Designing a nanobody against Acinetobacter TusB/DsrH

The site on the Acinetobacter sulfur relay protein TusB/DsrH posed a mixed chemical problem. A binder had to cover nonpolar side chains on a helix and the neighboring strands, satisfy exposed backbone groups, and accommodate charges of both signs nearby. Every structure and outcome described here came from computational prediction, and none was confirmed by experiment.

Target sequence: MSNSTLFLIQGDYSKAASLLTQLQQMATPQDQIVLMAESILLYAEPALESYTLYILKADTDVLPEVKSLPLNIIDYSEFSNLLLQHTRCISLK

Starting nanobody: QLQLVESGGGLVQAGGSMRLSCAASRNIDDNAVGWHRQAPGKQRELVAKILLEFAAYADSVKGRFTISRDNTKNTVYLQMNSLKVEDTAVYYCAADDGYSRGEYWGQGTQVTVSS

Predicted structure:
Amino acid sequence: MSNSTLFLIQGDYSKAASLLTQLQQMATPQDQIVLMAESILLYAEPALESYTLYILKADTDVLPEVKSLPLNIIDYSEFSNLLLQHTRCISLK
Amino acid sequence: QLQLVESGGGLVQAGGSMRLSCAASRNIDDNAVGWHRQAPGKQRELVAKILLEFAAYADSVKGRFTISRDNTKNTVYLQMNSLKVEDTAVYYCAADDGYSRGEYWGQGTQVTVSS
């Protein structure tokens, strides 16, 4: 509960290795991740395999095939609930 | 160390408006900042939260309260409209420091809504 963090990942895809390394250093298995903008291209990365991933519906235009995958596609209302439910929220860029 | 100072509280009539400010001692651009309130005899409750440009609100204040930030001033605001007597509380701002997994809290500012 208190050690559950919501991570927002929104860096350029060119920063993917740095962002994933940073995430692996900070995150625990209970933490949850929102992939934003170009970072949704990371959805299939092995480093993210053990986490609950969320993708904003507004960002799915970057990679439309994610809409047909068994992924958590959320709107802004659901995202707002995630922000309220997590005591810790961290943006990685 | 991060220090937070709330201001803007006071007495206001029901139906009125008030804006609270939370001034931070350093840059908080990437920190989640929340406004909490504690009424007498009640537990502290989260009212609104902002991270980057994204804002979220408790159901009890949606449509009446707006959280915003001015990163050039290291300040987060809570605009409170259509105030009700049940909004009477001490309002605190808190910022999350993800690395330490701790929170930093201000001293609070009293908001009193009279009928």

Residues are numbered sequentially along each chain, without an antibody scheme. All edits were made in the binder, and each variant was compared with the current lead, initially the starting nanobody.

A56→L/Y57→I/E103→R was expected to be a much weaker binder. In CDR2, binder A56 had nestled against target helix residues S80, L83 and L84, while binder Y57 and E103 only grazed target L84 and T87, respectively. The variant could not be placed reliably on the target. Leucine may have crowded the helix, though its effect was not isolated.

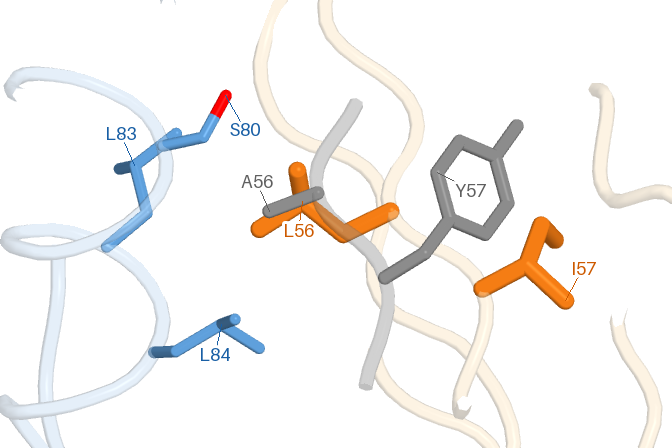
A56→L and Y57→I near target S80, L83 and L84, with old side chains in gray, new ones in orange and target residues in blue. Dashes in these pictures mark polar contacts in a single prediction; the text counts only contacts that most of the models share.

With A32→I/R101→H/G102→Q, predicted binding was much weaker. Binder A32 in CDR1 had rested on target C89, and binder R101 in CDR3 had formed a hydrogen bond to target T5 and a salt bridge to target D31. No dependable complex emerged. Isoleucine could have crowded the strand, and the shorter, mostly neutral histidine probably could not stand in for arginine.

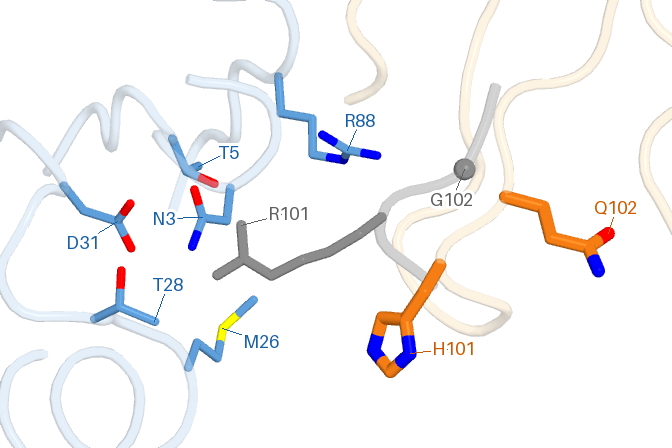
R101→H and G102→Q, overlaid on the current lead's pose, near target T5, D31 and R88.

K49→F/A56→F/Y57→F made predicted binding much weaker. Binder K49 had donated hydrogen bonds to the backbone of target L83 and H86, which a phenyl ring cannot do. Another ring replaced the small alanine facing the helix. Either change could have mattered, but the modelled arrangement was too uncertain to tell.

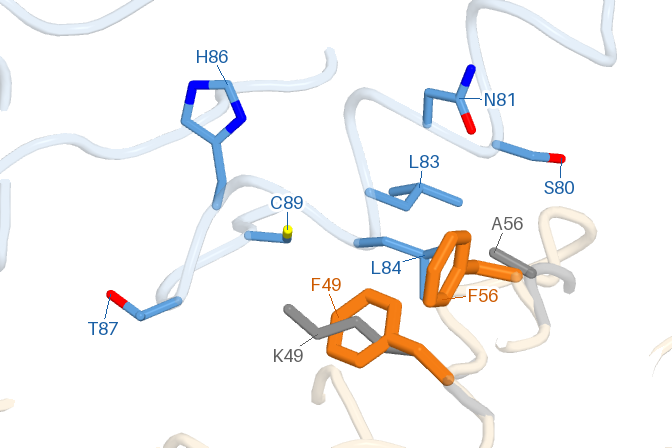
K49→F and A56→F, overlaid on the current lead's pose, near target S80, L83, L84 and H86.

The variant D30→E/F54→R/Y57→W was expected to bind far more weakly. Binder F54 had lain among target L8, M36, Y76 and F79, and binder D30 had paired with target K93. Putting charged arginine into that hydrophobic patch was a plausible cause, although there was no trustworthy structure to confirm it.

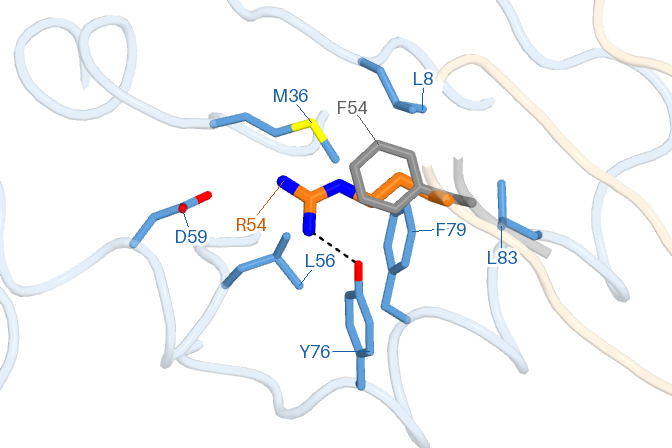
F54→R among target L8, M36, Y76 and F79.

L52→A gave stronger predicted binding and became the current lead. In CDR2, leucine had pressed against target S91, whereas alanine only brushed target L8, Q10 and S91. Neighboring binder L51 gained contact with target S91, while the salt bridge from binder D30 to target K93 disappeared. Trimming the side chain may have let the loop settle more comfortably against the strand.

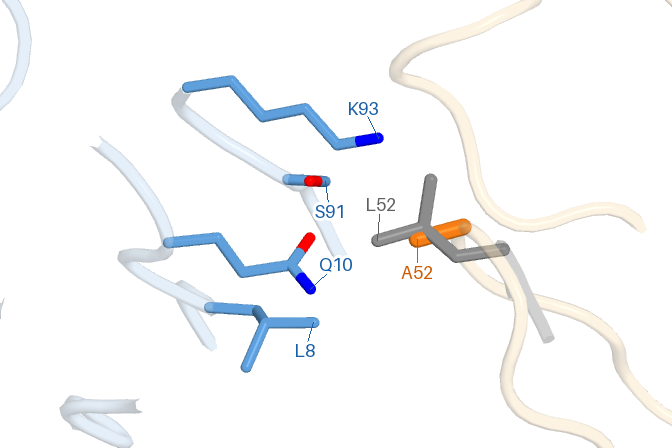
L52→A beside target L8, Q10, S91 and K93.

A32→T was expected to be a weaker binder. Alanine had both packed against target C89 and shared a backbone hydrogen bond with it. Threonine still bonded to that backbone but lost the packing, and binder D30 lost its backbone bond to target S91. The branched side chain probably disturbed the close pairing of CDR1 with the strand.

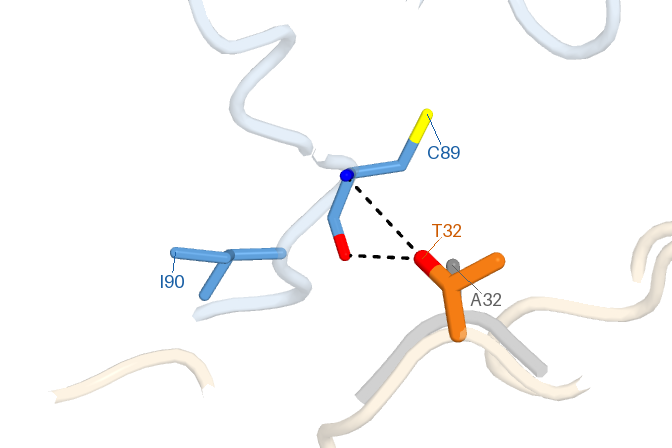
A32→T beside target C89 and I90.

D97→G left predicted binding about the same. This CDR3 aspartate had only skimmed target R88, and glycine made no lasting contact, suggesting that the carboxylate contributed little despite the positive charge nearby.

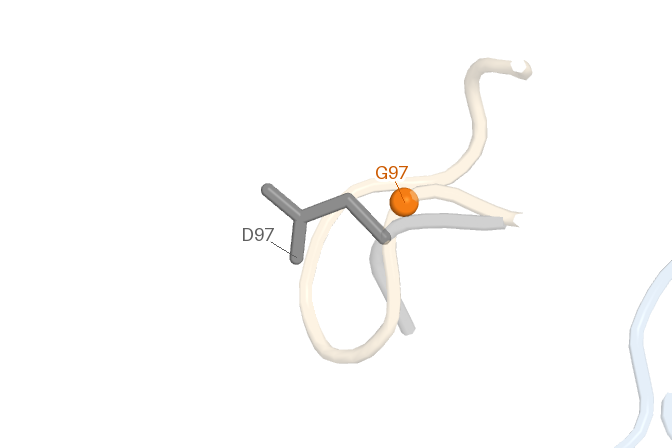
D97→G, with no target residue close enough to be drawn.

For D30→E/D96→L/D97→S, predicted binding was essentially unchanged. Binder E30 kept the backbone bond to target S91, binder L96 lay against target T87 instead of R88, and binder S97 made a backbone hydrogen bond to target R88. Binder R101 lost its salt bridge to target D31. These shifts were either minor or offset one another.

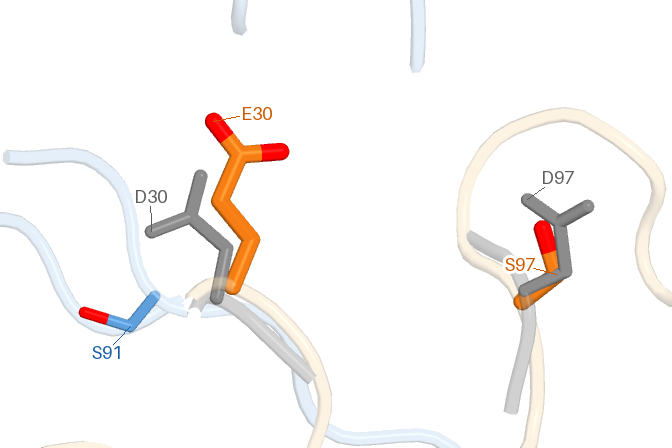
D30→E and D97→S, shown with target S91.

A55→S was expected to bind about as well as the current lead. Both side chains made only glancing contact with target S80, so the hydroxyl found no clear partner. Adjacent binder F54 lost contact with target Y76 at no evident cost.

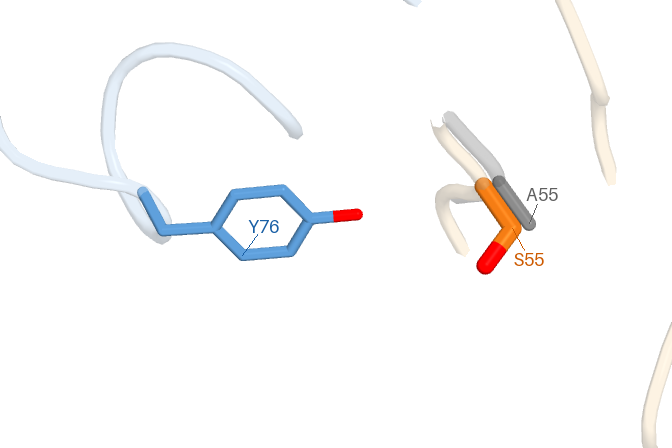
A55→S, shown with target Y76.

Predicted binding was much weaker for D30→S/K49→L/A52→V. No reliable binding geometry was found. Leucine could not supply the hydrogen bonds that lysine had made to the backbone of target L83 and H86, and valine added branching near target S91. The loss could not be assigned to any one edit.

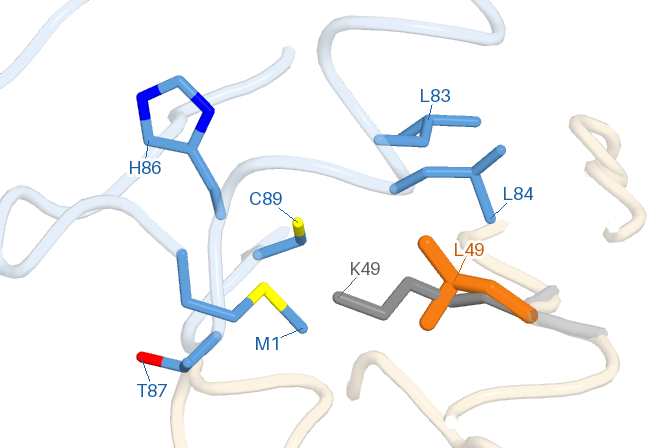
K49→L, overlaid on the current lead's pose, near target L83, H86 and C89.

R101→K made little difference to predicted binding. Lysine remained against the like-charged target R88 but lost the hydrogen bond to target T5 and the salt bridge to target D31. Those links therefore seemed dispensable, which cast doubt on them as the explanation for the earlier variant containing R101→H.

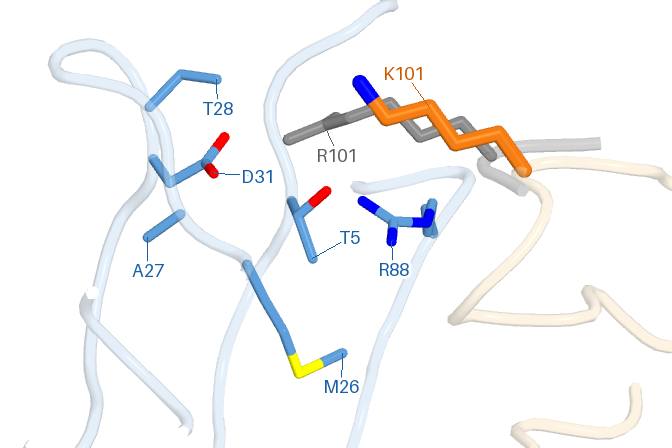
R101→K near target T5, D31 and R88.

A52→T/F54→T/A56→E was expected to be a far weaker binder. Threonine at binder position 54 offered much less surface to the target's hydrophobic patch, and glutamate brought bulk and charge to where alanine had met target L83 and L84. Both seemed unfavorable, but the variant's placement was too uncertain to reveal new contacts.

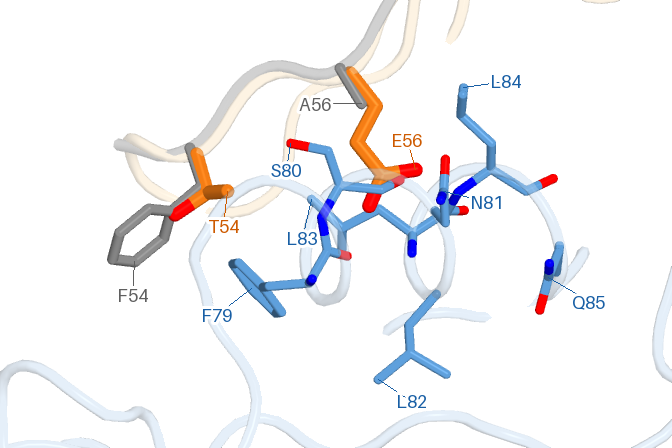
F54→T and A56→E, overlaid on the current lead's pose, near target F79, S80, L83 and L84.

With A55→G/G98→A/S100→D, predicted binding was stronger, and all three edits joined L52→A in the current lead. Binder A98 kept glycine's backbone hydrogen bond to target R88 and added packing against target I90. Binder G55 still only grazed target S80, binder D100 had no steady partner, and binder R101 lost its salt bridge to target D31. The new nonpolar contact was the most visible explanation, though it was not tested alone.

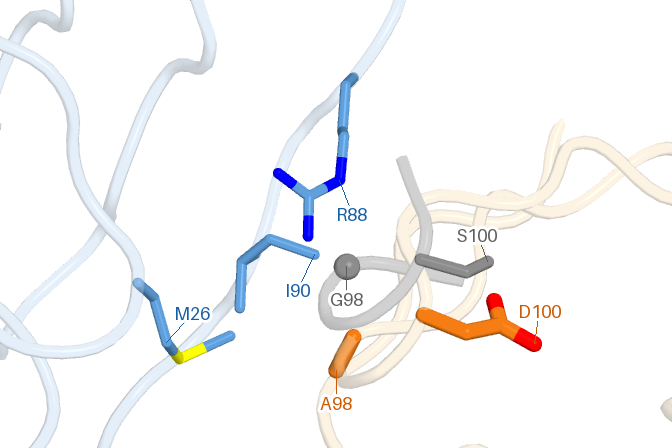
G98→A and S100→D near target M26, R88 and I90.

A32→G/A98→V was expected to be a stronger binder and became the current lead. Glycine gave up packing against target C89 but kept the backbone bond, while valine retained the contacts with target R88 and I90. Binder D96 gained a hydrogen bond to the backbone of target C89, and binder D97 a backbone bond to target R88. Binder K49 left target L83 and H86 to lie against target C89. Together, the edits may have seated the loops more closely along the strand.

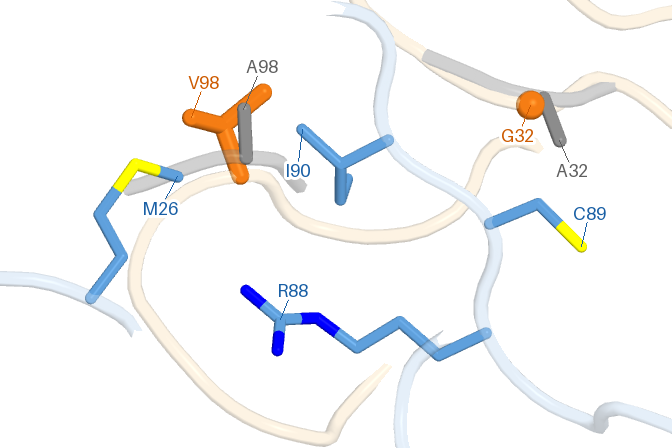
A98→V and A32→G near target M26, R88, C89 and I90.

G55→P/Y57→F/D96→A produced no clear change in predicted binding. Binder positions 55 and 57 stayed at the fringe of the target helix. Binder A96 still touched target R88 but lost the hydrogen bond to target C89. Binder K49 regained its bonds to target L83 and H86, perhaps compensating.

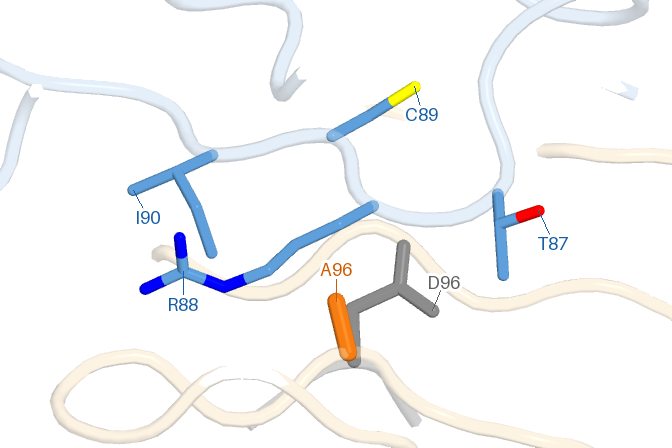
D96→A beside target T87, R88, C89 and I90.

With D30→L, predicted binding stayed level. Leucine preserved the backbone bond to target S91 and added some packing there. A bond between backbones needs no particular side chain, which could explain the tolerance.

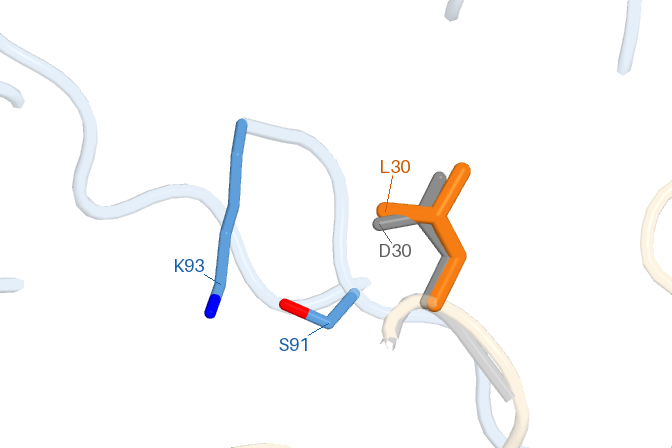
D30→L beside target S91 and K93.

A52→M/D97→G/E103→L was expected to be a comparable binder. Methionine made fuller contact with target L8, Q10 and S91, and binder D30 regained its salt bridge to target K93, but binder L51 lost contact with target S91. Binder G97 kept its backbone bond to target R88, and binder L103 had no steady partner. Bulk at position 52 may simply have traded one contact for another.

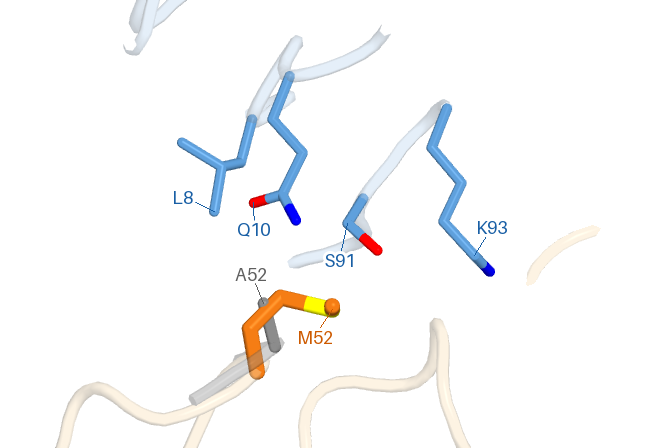
A52→M beside target L8, Q10, S91 and K93.

D30→I/A52→D left predicted binding much as it was. Isoleucine kept the backbone bond to target S91 and leaned on that residue. Aspartate touched target L8, hydrogen-bonded to target Q10 and S91, and formed a salt bridge with target K93. The cost of stripping water from the carboxylate may have cancelled these gains.

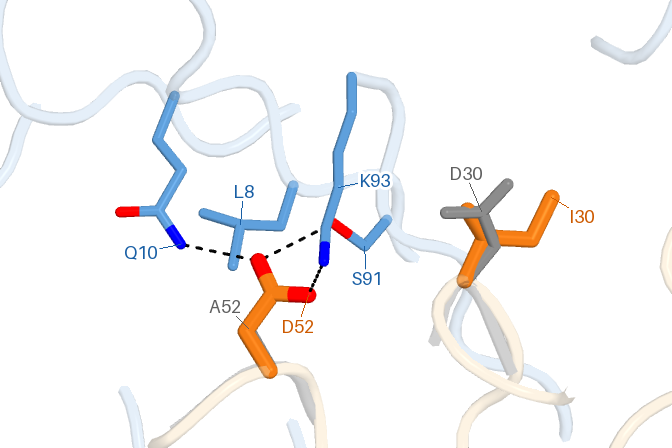
A52→D and D30→I near target L8, Q10, S91 and K93.

The best design overall carried A32→G/L52→A/A55→G/G98→V/S100→D. It had a confidently modelled interface and was expected to be a much stronger binder than the starting nanobody.

Final sequence: QLQLVESGGGLVQAGGSMRLSCAASRNIDDNGVGWHRQAPGKQRELVAKILAEFGAYADSVKGRFTISRDNTKNTVYLQMNSLKVEDTAVYYCAADDVYDRGEYWGQGTQVTVSS

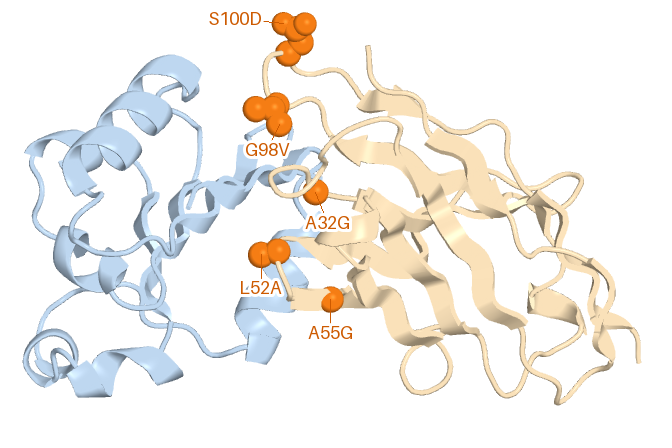
The whole final complex, with the target in pale blue, the binder in pale orange and side chains that differ from the start as orange spheres.

The predictions favored a binder that combined hydrophobic packing with close hydrogen bonding along the target strand from R88 to S91. In CDR2, this meant nonpolar L51 against target L8, L83 and that strand, aromatic F54 among target L8, M36, Y76 and F79, and small A56 against the helix, supported by framework L46 on target L84. Along the strand, binder positions 30, 32, 97, 98 and 100 bonded through their backbones. The favored designs had glycine or alanine at 32 and a compact nonpolar residue at 98 to meet target I90. Alanine was preferred to leucine at 52, although methionine and aspartate were tolerated alongside other edits.

Binder positions 30, 55, 96 and 97 accepted varied side chains, and extra salt bridges did not reliably strengthen predicted binding. The predictions argued against branching at binder position 32, polar or charged replacements for F54, bulk or charge at 56, and hydrophobic replacements for K49. Of these cautions, only the one at position 32 was supported by a single-edit variant.